Mutations in a minibinder against an Acinetobacter tautomerase

The target was a tautomerase from Acinetobacter: MPFVNVKVTGGNEAPTIEQKKQIINGITQLLVTVLNKNPATTMVIIDEVEMDNWGVAGKTTTERRLEAQK

The starting design was a 94-residue minibinder: SLSDKMKKLAEKMRKENGDFVDIIEIEIPYEAVPYQEEIEAKIAAAFAAGKLTATVEPKGQATVTVTANSPLVAKAAVLLLRFWMNILREKANQ

In silico complex, binder last:
């Protein structure tokens, strides 16, 4: 039984609702094709993480992008 | 926590279906999109070398992590990563 969790940057960079439908269906069908998994028991979570909540190397993503703009 | 809820759900599904629960976790910051080809190649190489967690940080900027709980699932995770990044690239071009 597949469990797929994808974390992405939230906000206007996150997938649209239509893209989320495409992703969930596409991932489910890919696992049928590649691994012969039952689509009825496949779970897909899209986890949008705000830039202020996503830290790398002790800084938020917001901070890192501001530094990169210089 | 969400991780604890996921573990409990996975155990319940395994018990009810008798199958191993395949777990794939992917972390893709949006700034990773320009480096798609490098990221895919390095993660595929790490999994081909027998790793189950692969982290790629092109130019020290965009950390992408992919975790799978078996070698067979890791092969599928590379394909899921490519599918996901293609959609993000299309969004960036629109």
């Amino acid at each position: 039984m597949p469990f797929v969790n994808v974390k992405v940057t939230g906000g206007n960079e996150a997938p649209t609702i239509e893209q989320k439908k495409q992703i969930i269906n596409g991932i489910t069908q890919l696992l049928v094709t590649v691994l012969n998994k039952n689509p009825a028991t496949t779970m897909v979570i899209i986890d949008e993480v705000e830039m202020d909540n996503w830290g790398v190397a002790g800084k938020t993503t917001t901070e890192r992008r501001l530094e990169a703009q210089k | 926590s969400l991780s604890d809820k996921m573990k409990k759900l996975a155990e319940k599904m395994r018990k009810e279906n008798g199958d191993f629960v395949d777990i794939i976790e992917i972390e893709i910051p949006y700034e990773a999109v320009p480096y798609q080809e490098e990221i895919e190649a390095k993660i595929a190489a790490a999994f081909a070398a027998g790793k189950l967690t692969a982290t790629v940080e092109p130019k020290g900027q965009a950390t992408v992590t992919v975790t799978a709980n078996s070698p067979l699932v890791a092969k599928a995770a590379v394909l899921l990563l490519r599918f996901w990044m293609n959609i993000l690239r299309e969004k960036a071009n629109q």

All structures and binding outcomes were predicted, and none was tested experimentally.

The first candidate changed binder Asn17 to Met, Ile28 to Ala and Glu31 to Trp. Asn17 had rested against target Met1, Ile28 had paired backbones with target Lys7, and Glu31 had formed salt bridges with target Arg64 and Arg65. The variant was predicted to perform worse than the starting design. It could not be placed reliably on the target, perhaps partly because it lacked the acid facing the arginines.

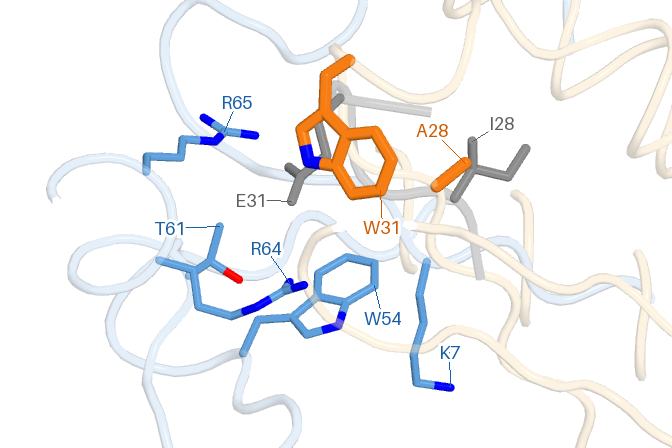
Glu31 to Trp and Ile28 to Ala are overlaid on the earlier pose near target Lys7, Arg64 and Arg65, with old side chains gray, new ones orange and target residues blue. These views use one predicted model apiece and draw its polar contacts as dashes; only those that persist from model to model count as bonds in the text.

Binder Gln61, a loop residue with a backbone hydrogen bond to target Arg64, was changed to Gly. This produced tighter predicted binding and became the running best. Gly61 only grazed target Thr61, Arg64 and Arg65, while binder Glu31 gained packing against Arg65. Glycine's flexibility may have let the neighboring loops settle.

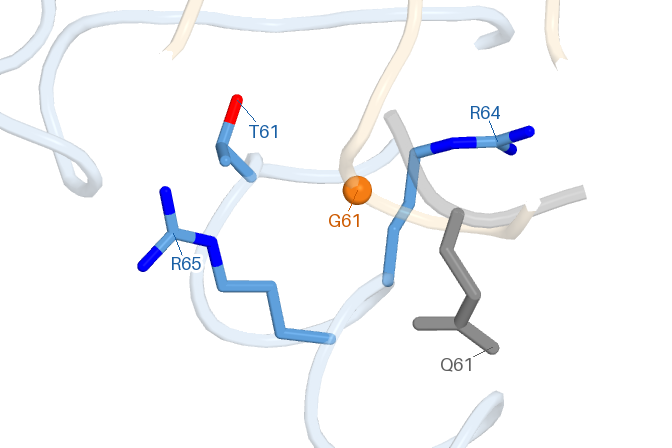
Gln61 to Gly is shown on the new pose beside target Thr61, Arg64 and Arg65.

Leu80 to Ile altered a residue of the binder's third helix that touched target Val4, Ile27, Leu30 and Leu31. Predicted affinity improved greatly, and the mutation was kept. Ile80 touched the same residues, while binder Glu31 gained a salt bridge to target Arg64 and binder Ile28 and Tyr30 added packing. The beta-branched side chain may have fitted this hydrophobic patch better, although its own contacts did not explain the gain.

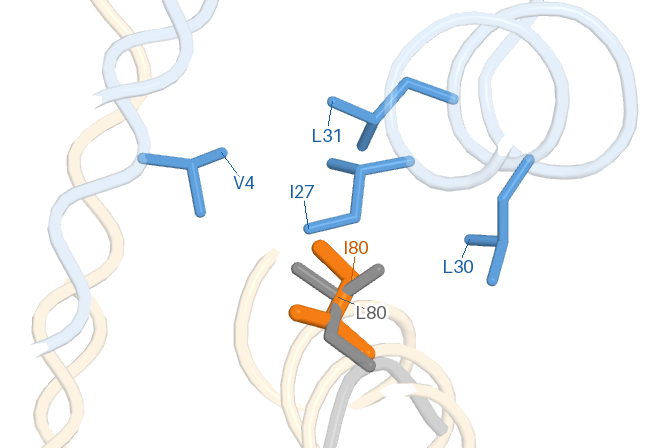
Leu80 to Ile is shown with target Val4, Ile27, Leu30 and Leu31.

Binder Tyr30, a loop residue lying against target Thr9 and Glu13, was changed to Met. The variant was predicted to perform worse than the running best. Met30 made backbone hydrogen bonds to both but no longer packed against Thr9, suggesting that the flat ring covered this surface better.

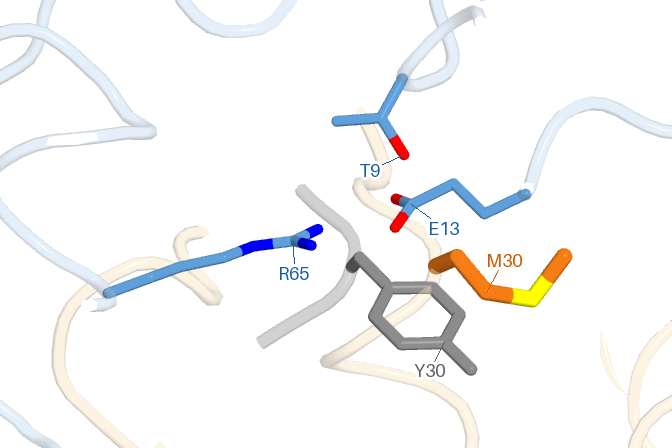
Tyr30 to Met is shown with target Thr9, Glu13 and Arg65.

The next candidate combined binder Asp22 to Leu, Tyr30 to Lys and Phe83 to Ile. Asp22 had paired with the target backbone at Met1 and Phe3 and formed a salt bridge with Lys37. Tyr30 had covered target Thr9 and Glu13, and Phe83 the target helix at Gln22, Ile23, Gly26 and Ile27. Together the mutations produced far looser predicted binding. No dependable pose emerged, plausibly because a salt bridge and two aromatic surfaces were removed at once.

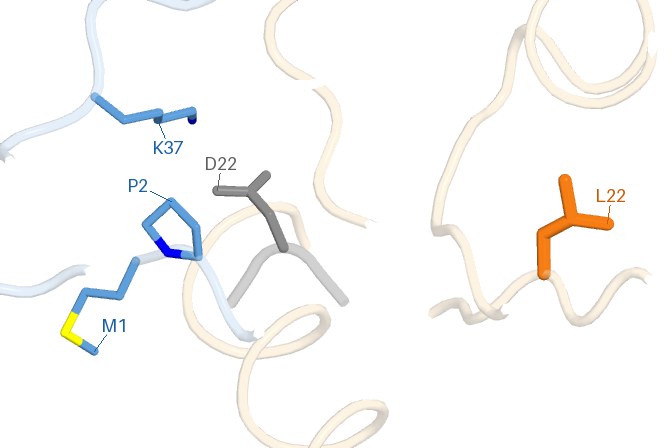
Asp22 to Leu is overlaid on the earlier pose near target Met1, Pro2 and Lys37.

Leu2, in the binder's first helix, lightly touched target Lys7 and Asp47 and was changed to Asn. Predicted affinity fell sharply. Asn2 held no stable contact, and binder Ile28, Tyr30 and Glu31 lost interactions. So marginal a contact did not explain the drop, though the polar residue may have unsettled the helix.

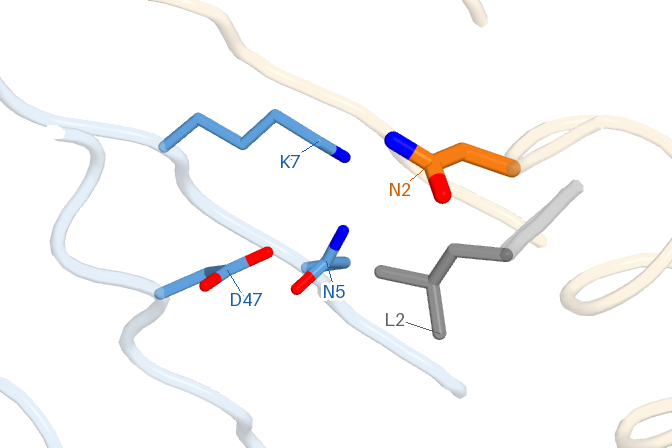
Leu2 to Asn is shown with target Asn5, Lys7 and Asp47.

Val73 to Glu changed a residue of the binder's third helix that grazed target Leu35. The variant was predicted to perform far worse than the running best. Glu73 still grazed Leu35, so the likely cost was a charge in nonpolar surroundings. Binder Glu31 also lost its salt bridge to target Arg64.

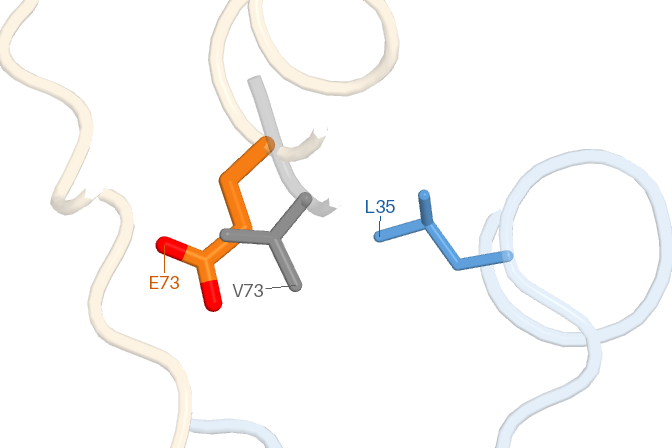
Val73 to Glu is shown with target Leu35.

Binder Trp84, which reached from the same helix to target Val6, Val8, Pro15, Ile23 and Ile46, was changed to Tyr. This produced looser predicted binding. Tyr84 lost Pro15 and Ile46, and its hydroxyl was probably a poor match for the hydrophobic pocket.

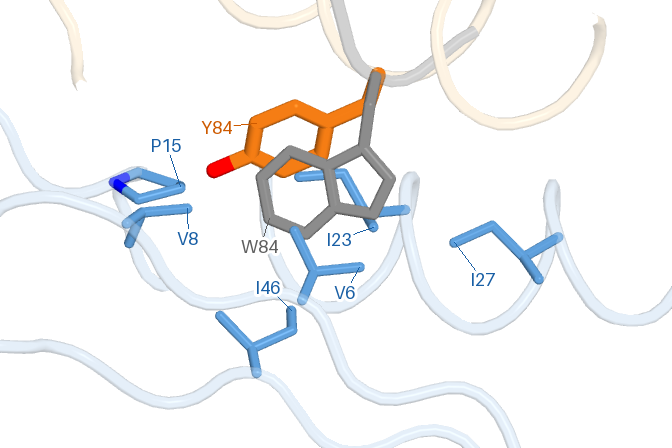
Trp84 to Tyr is shown with target Val6, Val8, Pro15, Ile23 and Ile46.

Another candidate changed binder Arg14 to Ala, Leu72 to Ser and Trp84 to Ile. Arg14 had made no lasting contact, Leu72 had leaned on target Leu35, and Trp84 had occupied the pocket. Predicted affinity improved, and all three were carried forward. Ala14 and Ser72 only brushed target Met1 and Leu35, respectively, while Ile84 met target Val6 and Ile27. Binder Ser3 and Lys7 gained packing against target Ile45 and Phe3, although some packing elsewhere was lost. The binder may have reseated itself, but no single mutation could be credited.

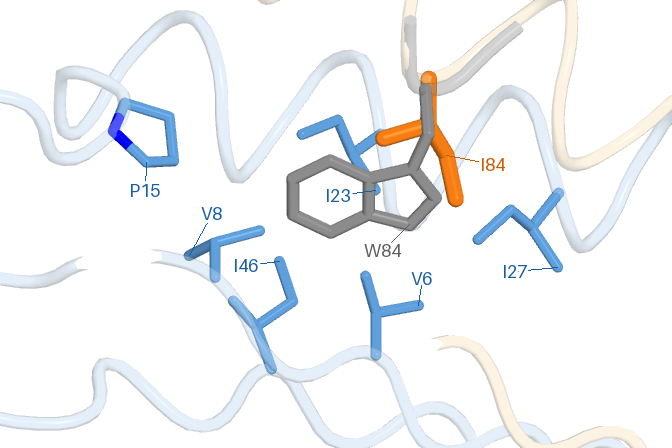
Trp84 to Ile is shown with target Val6, Val8, Ile23 and Ile27.

Binder Glu31 to Arg, Ile84 to Val and Ile87 to Met were tried together. Glu31 had paired with the target arginines, Ile84 had touched target Val6 and Ile27, and Ile87 had lain against target Gln19, Gln22 and Ile23. The variant was predicted to perform worse than the running best. Arg31 sat near the like charge of Arg65, Val84 scarcely reached the pocket, and Met87 lost packing against Gln19. Both repulsion and poorer filling may have contributed.

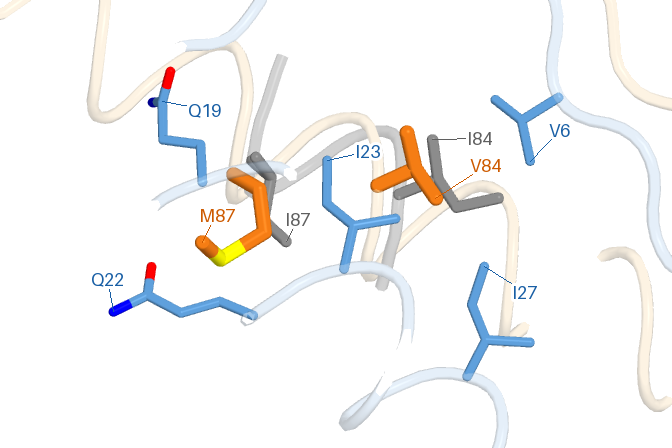
Ile87 to Met and Ile84 to Val are shown with target Val6, Gln19, Gln22, Ile23 and Ile27.

Binder Pro29, a loop residue resting on target Trp54, was changed to Thr. This produced looser predicted binding. Thr29 still touched Trp54, but neighboring Tyr30 lost its packing against target Thr9, suggesting that proline's rigidity had held the loop in place.

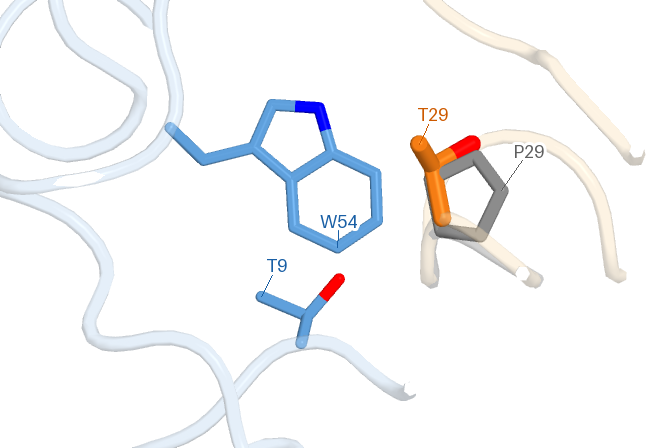
Pro29 to Thr is shown with target Thr9 and Trp54.

Lys59 to Pro, Ala74 to Lys and Asn93 to Lys changed binder positions with no persistent target contact. Predicted affinity was about the same, and the running best stood. The new residues also stayed off the target, which probably explained the tolerance.

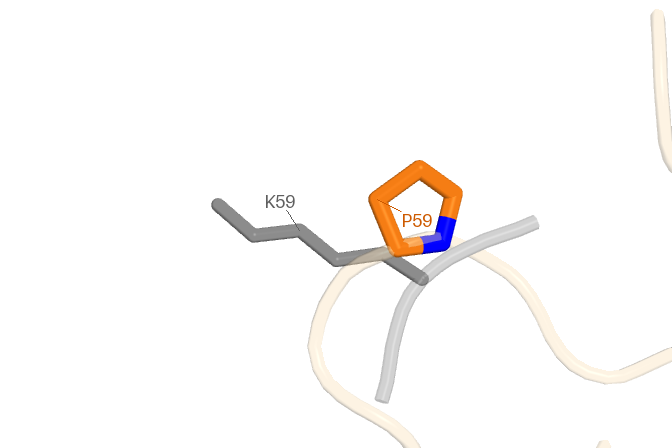
Lys59 to Pro is shown with no target residue close enough to draw.

The next candidate changed binder Leu2 to Tyr, Ile28 to Gln and Lys91 to Ser. Leu2 had grazed target Ile45, Ile28 had paired with target Lys7, and Lys91 had hydrogen-bonded to the target backbone at Asn12 and Ala14. The variant was predicted to perform worse than the running best. Tyr2 packed against Ile45 and Gln28 kept the pairing, but Ser91 bonded to target Gln19 instead. Serine was probably too short to reach the target loop, though its effect was not isolated.

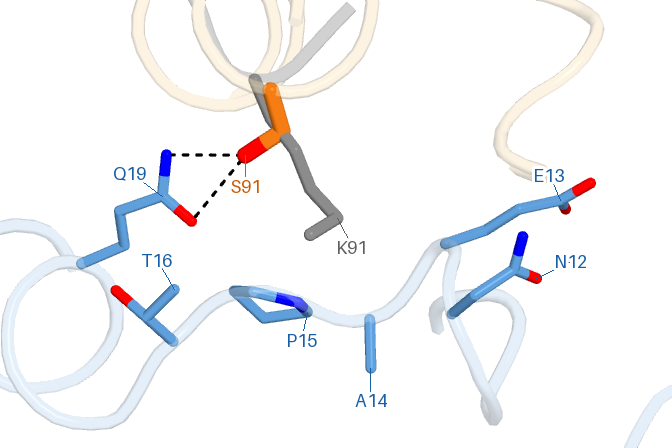
Lys91 to Ser is shown with target Asn12, Glu13, Ala14 and Gln19.

Ile23, on the binder's first strand, lightly touched target Phe3 and was changed to Leu. This produced roughly equivalent predicted binding and was not kept. Leu23 sat more closely against Phe3, apparently to little benefit.

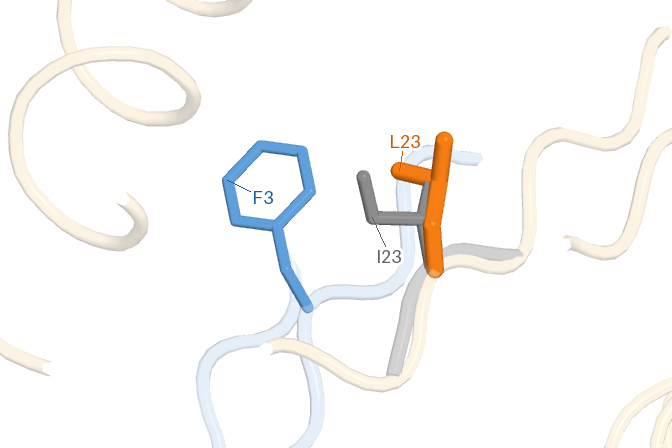
Ile23 to Leu is shown with target Phe3.

Binder Asp22, the partner of target Met1, Phe3 and Lys37, was changed to Glu. Predicted affinity was retained, and the running best was unchanged. Glu22 preserved the hydrogen bonds and salt bridge and also touched target Pro2, suggesting that either acid suited the site.

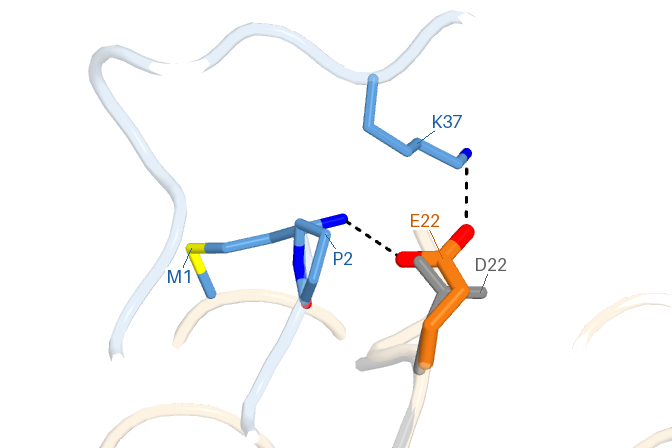
Asp22 to Glu is shown with target Met1, Pro2 and Lys37.

Binder Ala14 to Lys, Ile87 to Leu and Glu90 to Val were combined. Ala14 and Glu90 had grazed target Met1 and Gln19, respectively, and Ile87 had lain along the target helix. The variant was predicted to perform worse than the running best. Leu87 kept the same partners, Lys14 and Val90 held none, and binder Ser3 lost its hold on target Asn5 and Ile45. The first helix may have shifted, but the responsible mutation was unclear.

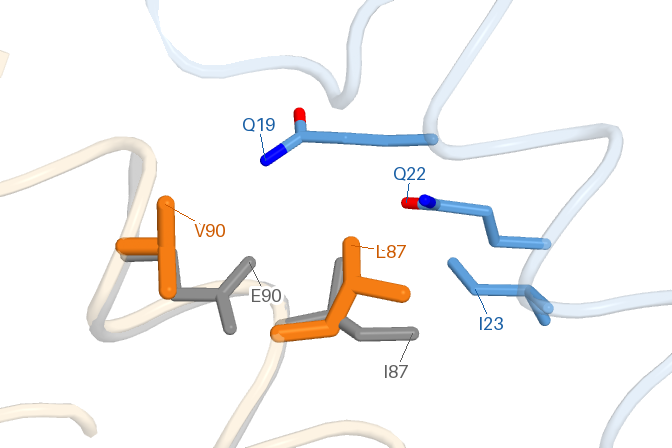
Ile87 to Leu and Glu90 to Val are shown with target Gln19, Gln22 and Ile23.

The best design overall carried Arg14 to Ala, Gln61 to Gly, Leu72 to Ser, Leu80 to Ile and Trp84 to Ile. Its interface was modelled with confidence, and it was predicted to bind far better than the starting design.

Its sequence was: SLSDKMKKLAEKMAKENGDFVDIIEIEIPYEAVPYQEEIEAKIAAAFAAGKLTATVEPKGGATVTVTANSPSVAKAAVLILRFIMNILREKANQ

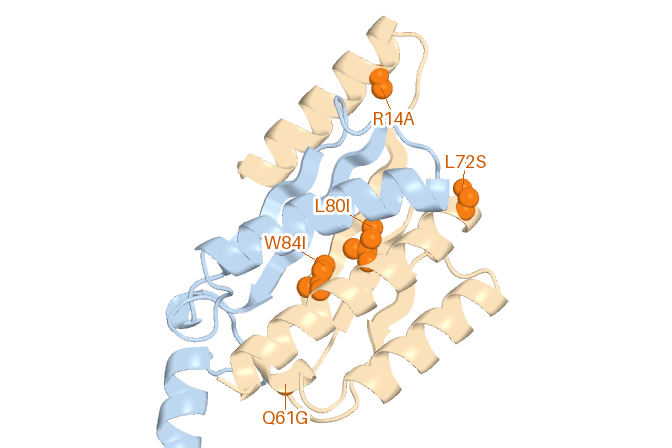
The final complex is shown with the target pale blue, the binder pale orange and the mutated side chains as orange spheres.

The predictions favored a binder whose strand, at positions 22, 24, 26 and 28, paired with the target backbone from Met1 to Lys7. They also favored a hydrophobic face on the binder's third helix, made of Leu79, Ile80, Phe83, Ile84 and Ile87, with the clearest evidence for isoleucine at 80. Around this core, the preferred designs had an acid at 22 for target Lys37, Glu31 for target Arg64 and Arg65, and a long Lys91 reaching the target loop. Their own loops held a rigid Pro29, an aromatic Tyr30 and a flexible Gly61. Single mutations argued against polar Asn at binder position 2, a negative charge at 73 and Tyr at 84. Combined mutations argued, less directly, against removing either acid or shortening Ile84 or Lys91.